Designing a helical minibinder against Arp2/3 complex subunit 5

The site on actin-related protein 2/3 complex subunit 5 posed a problem of mixed chemistry. Its largely helical surface set aromatic and aliphatic side chains among glutamates and an arginine, so a binder had to cover nonpolar patches while accommodating charges of both signs.

Target sequence: MAKNTSSNAFRKIDVDQYNEDNFREDDGVESAAAGPDESEITTLLTQGKSVEALLSALQNAPLRCKNQNVKDHALNITLRVLLSIKSTQMDQAIDTLDQNDLIDVLMKYIYRGFEIPSEGSSGHLLQWHEKAFAKGGVGCIVRVLSDTNRA

Starting binder: SESIREIRIREVEEALERVEHLERILEKHAEKNPKEKKAFKKFKKEMEELKKELKKELKELQQ

Predicted structure:
Amino acid sequence: MAKNTSSNAFRKIDVDQYNEDNFREDDGVESAAAGPDESEITTLLTQGKSVEALLSALQNAPLRCKNQNVKDHALNITLRVLLSIKSTQMDQAIDTLDQNDLIDVLMKYIYRGFEIPSEGSSGHLLQWHEKAFAKGGVGCIVRVLSDTNRA
Amino acid sequence: SESIREIRIREVEEALERVEHLERILEKHAEKNPKEKKAFKKFKKEMEELKKELKKELKELQQ
């Protein structure tokens, strides 16, 4: 893990080394999203706009990006936002995400967060999981866990 | 070319495998961090219910 995330891939400013020849280069990068804007997310969080930060993070999720460093960066930002939102605000966030068809994307990040537990994170993510499950059901979970485009 | 049934079987099997992998990760975390044992027990209970539903679907698909 650390060796992959600490490689010099970030220094290359490589937008999409998603396949070995992004030069054919197409371009063929089908993912439109390059990940959340960390500066924007941080600003929203410091303004107390946590639901807006989560919406922005999930709308820009780089789910089809081939560059693992981009995906890992987005994962860290998105989990930070998820863990910053208090239980009392989760219903508002869920309703907003449901209206924007982002429940599956949220669930992808919830399951990724379970893979990298930190102090208190599993309990917090379980609260998110219950609320996302109430909207998306078992079908959402199967889609999330079987999709090769992981968060 | 896979049939719709075969695709669904594969999807359910992948979901089951990933759930079991997560259980192992979170079990190890709870062993090293006693404050996390309550969260792991709740996670495990929820995943057992999910796995029961998935295994039932898998059995029906494989009839």

All structures and effects on binding described here came from prediction, and none was measured.

The binder had two helices joined by a loop. Its first helix ran from target Val142, Leu145 and Ser146 toward Phe114 and Pro117, while its second crossed Leu126, Val138 and Ile141. Each mutant was made from the running best and compared with it. Mutations always refer to the binder, and in the text residues numbered above 100 belong to the target.

1. The I25V+L26P mutant was compared with the starting design, and its predicted binding was much worse. Val25 kept the contacts of Ile25 with Glu115 and Pro117. Leu26 had rested against Phe114 and Pro117, whereas Pro26 only grazed Phe114 and Ser122. Proline was the likelier culprit, since it removed nonpolar bulk and put a residue with no amide hydrogen inside the first helix.

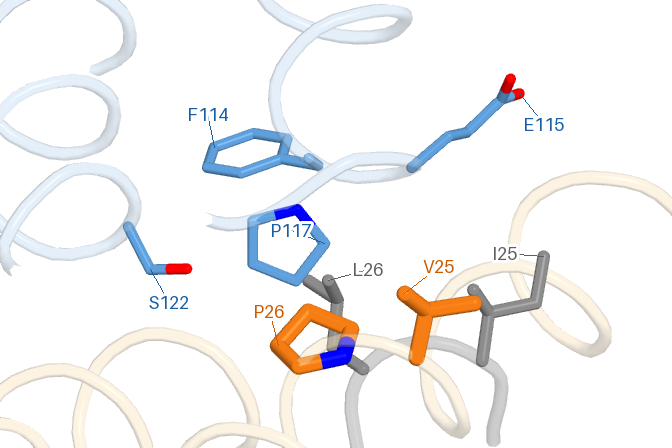
I25V+L26P near target Phe114, Glu115, Pro117 and Ser122, with old side chains in gray, new ones in orange and target residues in blue. Throughout, dashed lines are the polar contacts of just the one model drawn; the discussion ignores those that don't recur across predictions.

2. Next came E11R+E36L, which sharply lowered the predicted affinity. In the first helix, Glu11 had lain against Ser146, while Arg11 just brushed Ser146 and Thr148. In the loop, Leu36 met Ser122 but could not make the hydrogen bond from Glu36 to the Gly120 backbone. The binder shifted, and Leu22 left Glu115 and Ile25 left Pro117. Either mutation could have been responsible.

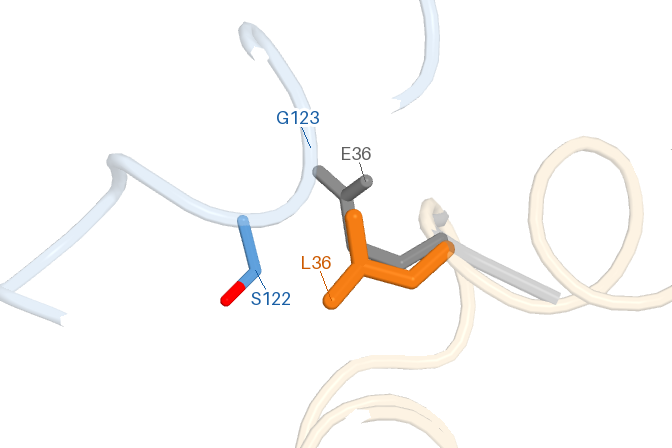
E36L with target Ser122 and Gly123, the old binder superimposed on the new pose.

3. All told, E14R+R18A was expected to bind far more weakly. Arg18, in the first helix, had formed a salt bridge with Glu115 and lain along Leu145 and the like-charged Arg150. Ala18 retained only Leu145, and Arg14 lost the light touch of Glu14 on Ser146. Shortening residue 18 so drastically may have left this patch poorly covered.

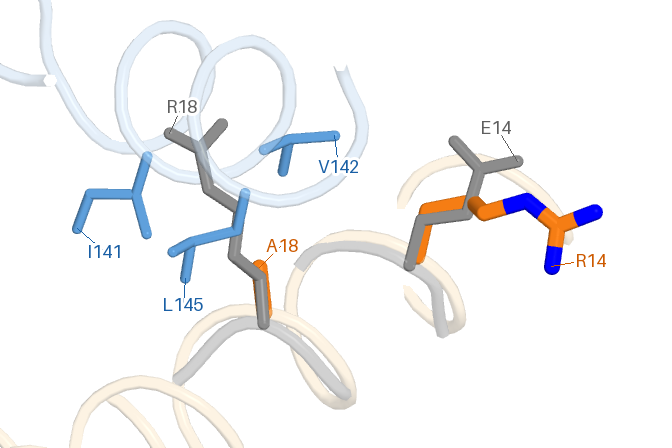
E14R+R18A with target Ile141, Val142 and Leu145, the old binder overlaid on the new pose.

4. The E11D+L54V mutant was judged a much poorer binder in the prediction. Asp11 still met Ser146, and Val54, in the second helix, skimmed Val138 and Val142 as Leu54 had. Binder Arg8 lost Val142, but the contacts hardly explained so large a drop. Both new residues favor helices less than the old ones, which may have contributed.

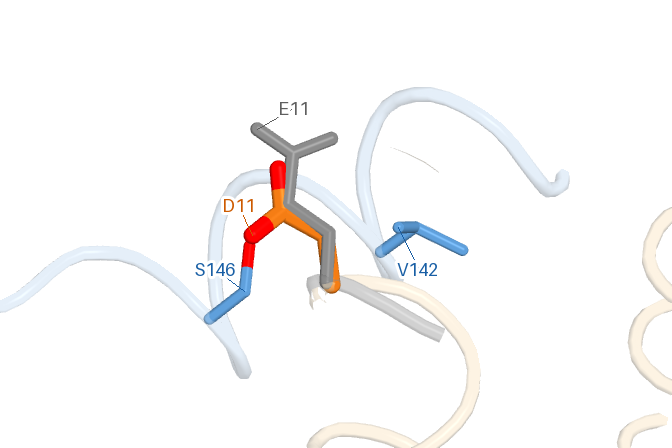
E11D beside target Val142 and Ser146.

5. With E17R+R18M+E46H, the predicted affinity rose. Met18 kept Leu145, giving up the Glu115 salt bridge but also removing a positive charge from beside Arg150. In the second helix, Glu46 had sat near the like-charged Glu130, and His46 instead lay against Leu126. Residue 17 stayed clear of the target, and binder Lys42 lost its bridge to Glu130. Relief of both repulsions, with a long nonpolar chain at 18, plausibly outweighed the lost bridges. All three mutations entered the running best.

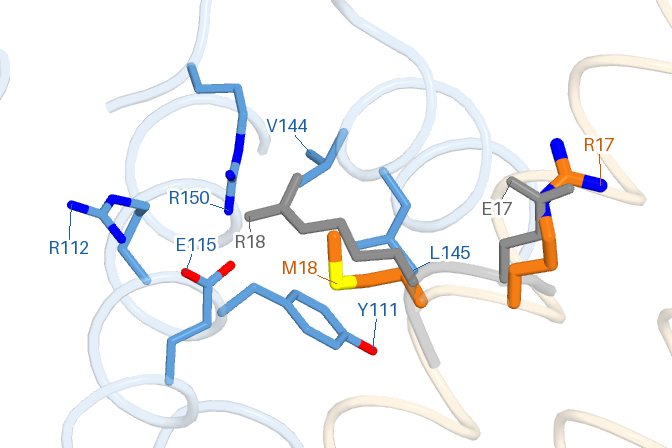
E17R+R18M with target Tyr111, Arg112, Glu115, Val144, Leu145 and Arg150.

6. The E11Q+E14F+I25K mutant was modelled as binding much more weakly. Gln11 kept Ser146, and Phe14 added Leu145 to the Ser146 contact of Glu14. Lys25 hydrogen-bonded to the Glu115 backbone but lost the contact Ile25 had made with Pro117. The second helix even gained contacts, so the result was hard to explain, although trading nonpolar packing for a charged group at 25 may have cost something.

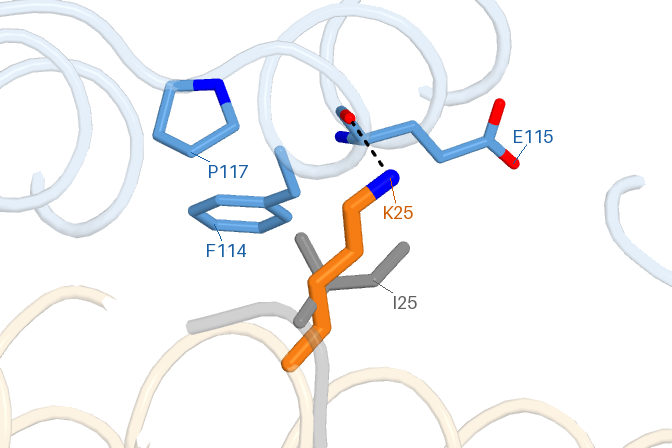
I25K beside target Phe114, Glu115 and Pro117.

7. The computed binding of H29L+M47T was far worse than that of the running best. His29, late in the first helix, had rested on Pro117, and Met47, in the second, had lightly touched Tyr111 and His129. The mutant could not be placed reliably on the target, so its contacts were unknown. A β-branched threonine might have unsettled the second helix.

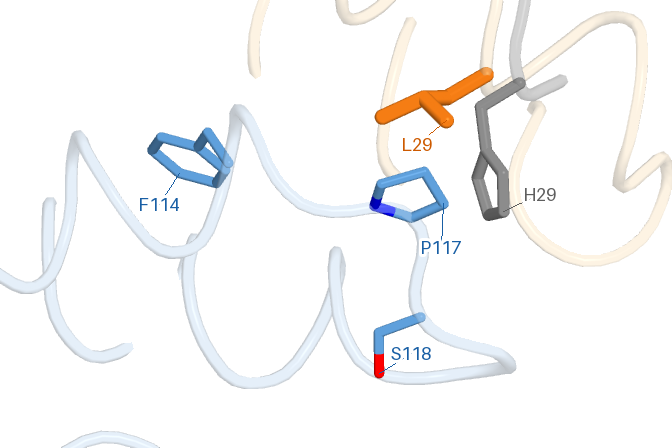
H29L with target Phe114, Pro117 and Ser118.

8. For R8A+K35G, the predicted affinity was neither clearly raised nor lowered. Arg8, early in the first helix, had leaned on Val142, and loop residue Lys35 had paired with Glu119. Both contacts vanished, suggesting that these peripheral interactions contributed little, as is common for exposed salt bridges. The running best was retained.

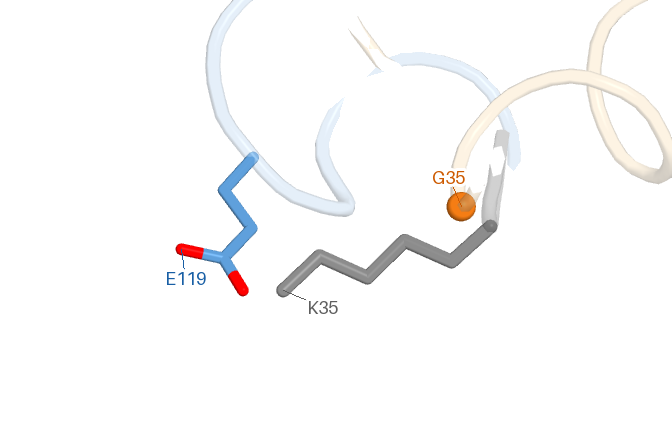
K35G and target Glu119.

9. Taken together, R8E+E36L gave much weaker predicted binding. No dependable pose emerged to show what replaced the contact of Arg8 with Val142 or the bond from Glu36 to the Gly120 backbone. Position 8 had just tolerated alanine, whereas E36L had now appeared in two large losses. That cast suspicion on leucine in the polar loop, though the charge reversal at 8 was not excluded.

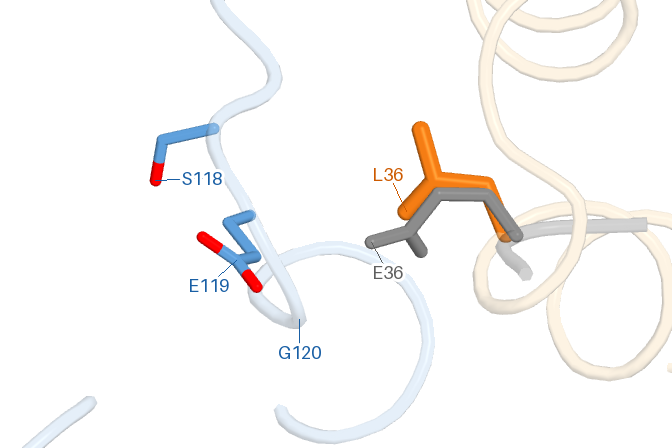
E36L with target Ser118, Glu119 and Gly120, the mutant laid onto the earlier design's pose.

10. The R8I+L26P+H29Y mutant was judged far worse in predicted binding. Ile8 lost Val142, while Tyr29 kept Pro117 and added Ser118 and a hydrogen bond to the Glu119 backbone. Pro26 again only grazed Phe114 and Ser122, and binder Leu22 lost Phe114 as well. As in the first mutant, proline probably disturbed the stretch of helix covering that ring.

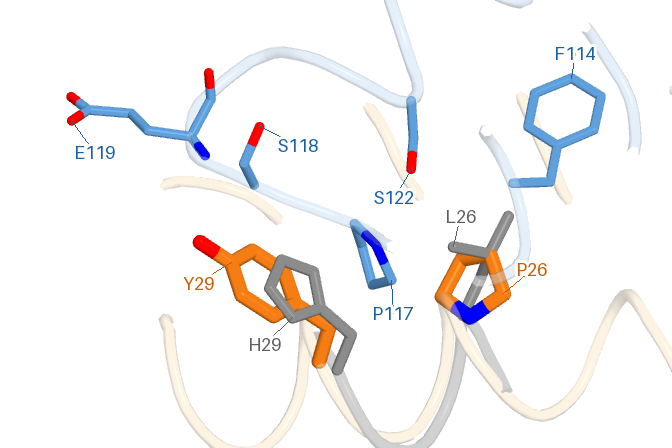
L26P+H29Y with target Phe114, Pro117, Ser118, Glu119 and Ser122, the old binder superimposed on the new pose.

11. The pair E11R+L50G raised the predicted affinity. Arg11 lay against Thr148 where Glu11 had met Ser146. In the second helix, Leu50 had pressed on Ile141, while Gly50 only skimmed Val138, Ile141 and Val142. The binder shifted, drawing Ile25 and Leu26 off Pro117, but Arg8 gained a hydrogen bond to Ser146, Ala15 reached that serine, and Glu14 formed a salt bridge with Arg150. Removing bulk at 50 may have permitted this seating, despite glycine's low helix propensity. E11R had also appeared in a large loss, so its value seemed to depend on context. Both mutations joined the running best.

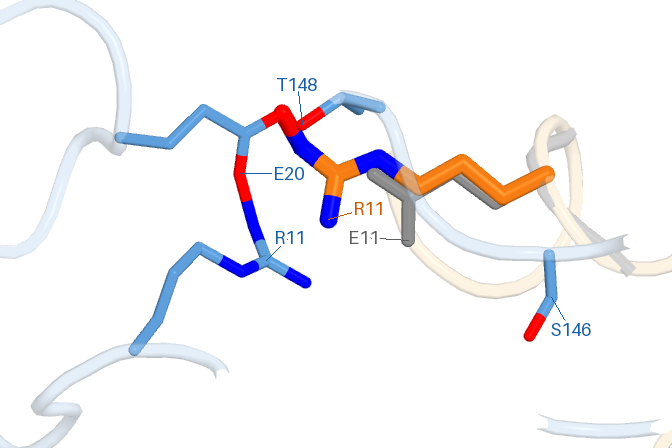
E11R with target Arg11, Glu20, Ser146 and Thr148, the old binder overlaid on the new pose.

12. Overall, A15E+K42L+M47E was predicted to bind much more weakly. Glu15 inherited the contacts of Ala15 with Leu145 and Ser146. Leu42 touched Glu130 but could not keep the salt bridge that Lys42 made in the new pose. Met47 had covered Tyr111 and Ile141, whereas Glu47 hydrogen-bonded to the tyrosine and lost the isoleucine. The Glu14–Arg150 bridge also broke. Desolvating carboxylates against nonpolar surface was a likely cost.

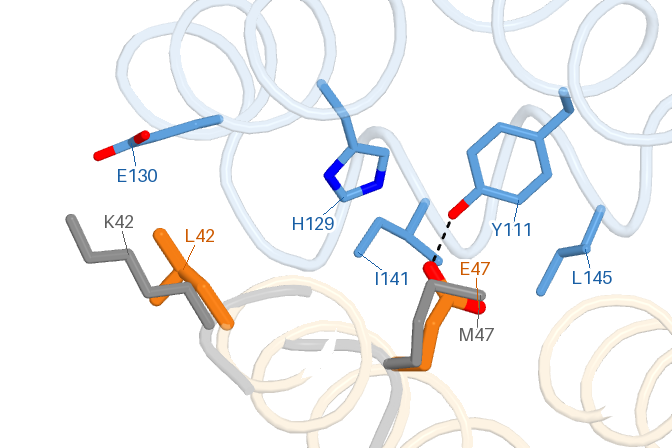
K42L+M47E among target Tyr111, His129, Glu130, Ile141 and Leu145.

13. The modelled binding of H21E+L22Q+F43Y was judged worse. In the first helix, His21 had hydrogen-bonded to Glu115, but Glu21, sharing its charge, made no lasting contact. Gln22 bonded to Glu115 and kept Tyr111, while losing the contact of Leu22 with Phe114. In the second helix, Tyr43 preserved the contacts of Phe43 with Phe114, Leu126 and His129 and added Tyr111. The first two mutations therefore looked the likelier causes.

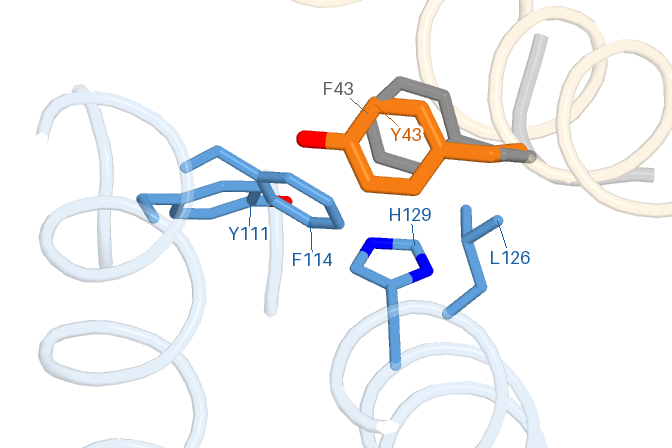
F43Y among target Tyr111, Phe114, Leu126 and His129.

14. With H21D+L54R, the expected affinity fell steeply. His21 had bonded to Glu115 and Leu54 had rested on Val142, and the mutant yielded no trustworthy pose. Both changes looked chemically awkward, one bringing an acid toward a glutamate and the other a charge toward a valine, but their effects could not be separated.

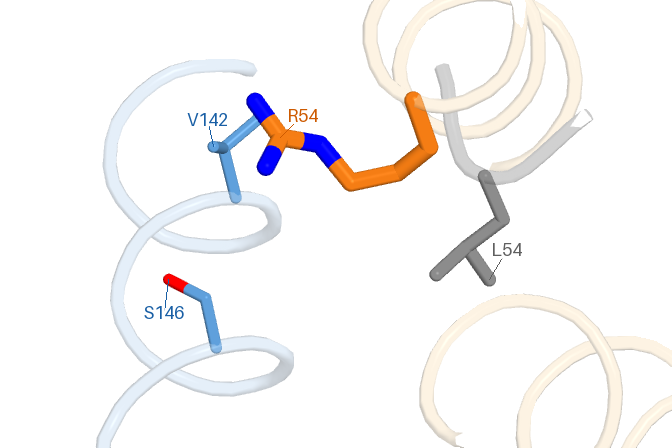
L54R near target Val142 and Ser146.

15. On balance, L26Y+E49M was computed to bind more weakly. Tyr26 kept the Phe114 contact of Leu26 and reached Ser122 and Leu126. In the second helix, Met49 settled against Phe133 and Val138, which Glu49 had only brushed. However, His21 lost its bond to Glu115 and Met47 left Ile141. The added bulk may have bought new contacts at the expense of better ones.

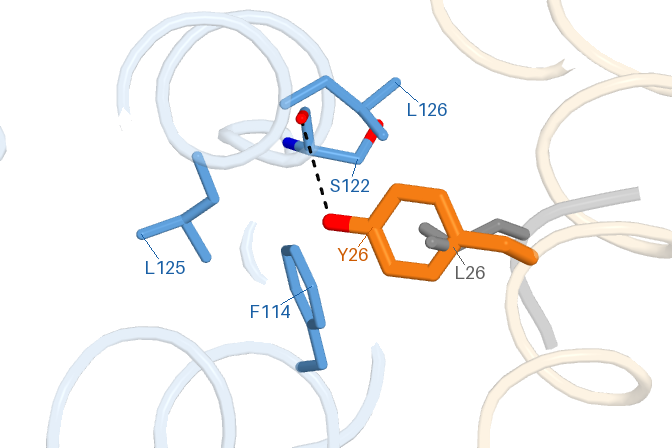
L26Y with target Phe114, Ser122, Leu125 and Leu126.

16. The E36D+L61T mutant was judged about equal in predicted binding, and was not carried forward. In the loop, Asp36 grazed Gly123 and Leu126 just as Glu36 did in this pose, and residue 61, near the C-terminus, remained away from the target. Binder Arg8 lost its bond to Ser146 with little apparent consequence.

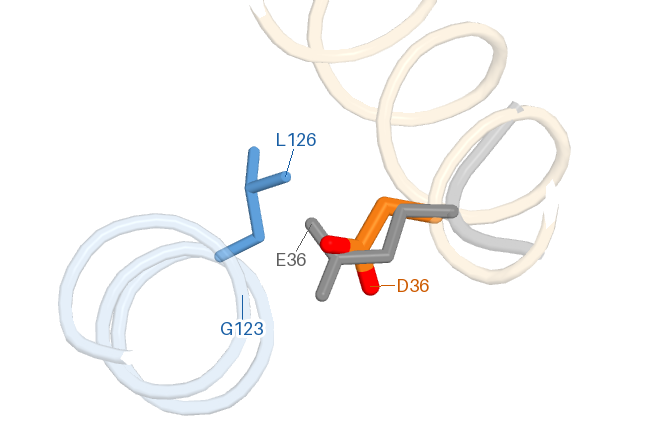
E36D with target Gly123 and Leu126, the old binder superimposed on the new pose.

17. For F43E+E49A, the predicted affinity was greatly lowered. Glu43 still met Leu126 and His129 and hydrogen-bonded to the histidine, but lost Phe114, as did binder Leu22. The Glu14–Arg150 bridge went too. Ala49 gave up only a faint contact with Phe133, so the likelier cause was replacing an aromatic ring with a charge in a largely nonpolar cluster.

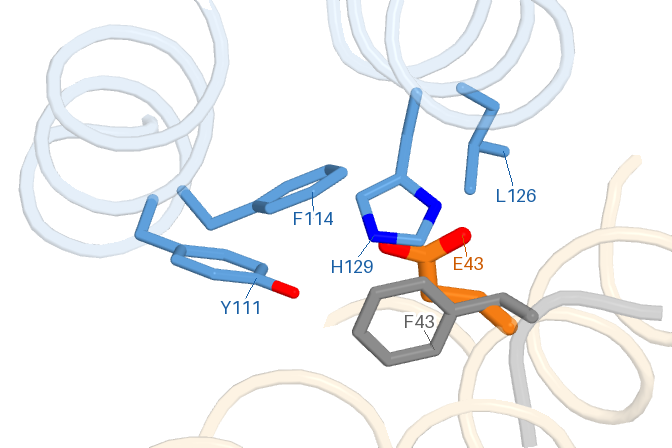
F43E among target Tyr111, Phe114, Leu126 and His129.

18. All told, R8E+K42T+H46Q was expected to bind about as well as the running best, which stayed in place. Glu8 lost the hydrogen bond of Arg8 to Ser146, and Thr42 lost the salt bridge of Lys42 to Glu130. Gln46 kept the contact of His46 with Phe133 and added a hydrogen bond to His129. The lost interactions were either minor or offset by the new one.

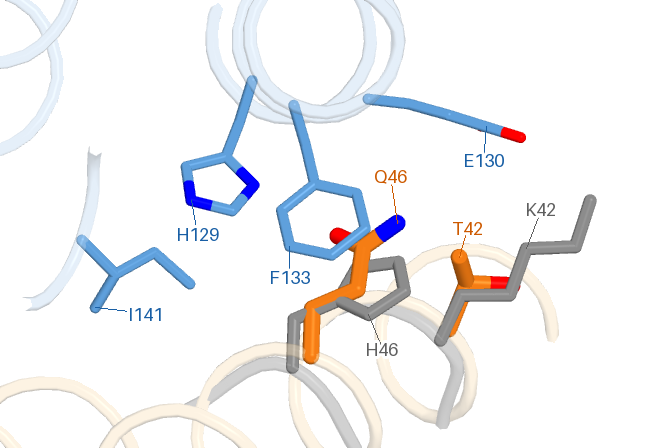
K42T+H46Q with target His129, Glu130, Phe133 and Ile141.

19. The predicted binding of R11W+E14N+E49F was judged essentially unchanged, and the mutations were not kept. Trp11 lay against Thr148 as Arg11 had, Asn14 lost the salt bridge of Glu14 to Arg150, and Phe49 firmed up a light contact with Val138. Unless these changes cancelled, neither the charge at 11 nor that bridge was essential.

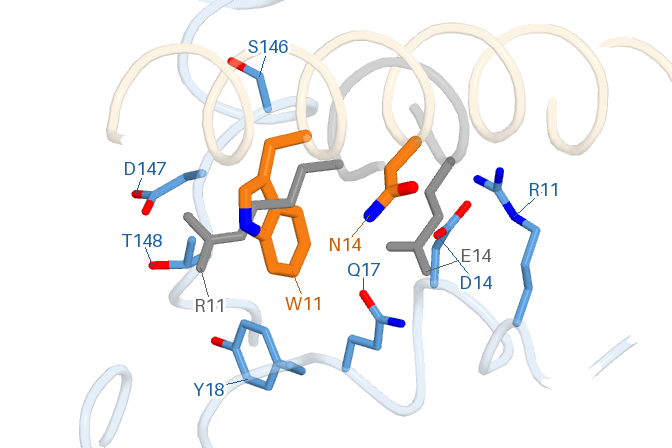
R11W+E14N with target Arg11, Asp14, Gln17, Tyr18, Ser146, Asp147 and Thr148.

The best design overall was that of mutant 11, carrying E11R+E17R+R18M+E46H+L50G. It was predicted to bind better than the starting design, with a confidently modelled interface.

Final binder: SESIREIRIRRVEEALRMVEHLERILEKHAEKNPKEKKAFKKFKKHMEEGKKELKKELKELQQ

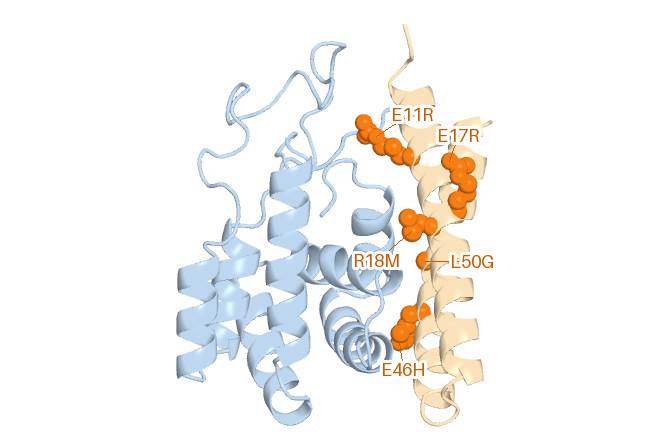
The final complex, with the target in pale blue, the binder in pale orange and side chains that differ from the start as orange spheres.

Since every mutant combined changes, the preferences of single positions remained inferences. The predictions favored a nonpolar center, with binder Leu22, Leu26 and an aromatic residue at 43 around target Phe114, Leu22 and Met47 on Tyr111, Met47 on Ile141, and Leu54 on Val142. Target Leu145 was best covered by a small residue at 15 and a long uncharged one at 18. The predictions also favored His21 and Ile25 beside Glu115, a neutral polar residue at 46, and glycine at 50 together with a large residue at 11 against Thr148. Position 8 and the salt bridges from 14, 35 and 42 appeared negotiable.

The predictions disfavored proline in the first helix, acids at 15, 43 and 47, arginine at 54, leucine at loop position 36, and like charges facing Glu115, Glu130 or Arg150. New hydrogen bonds or extra contacts did not rescue mutants that gave up the central nonpolar packing.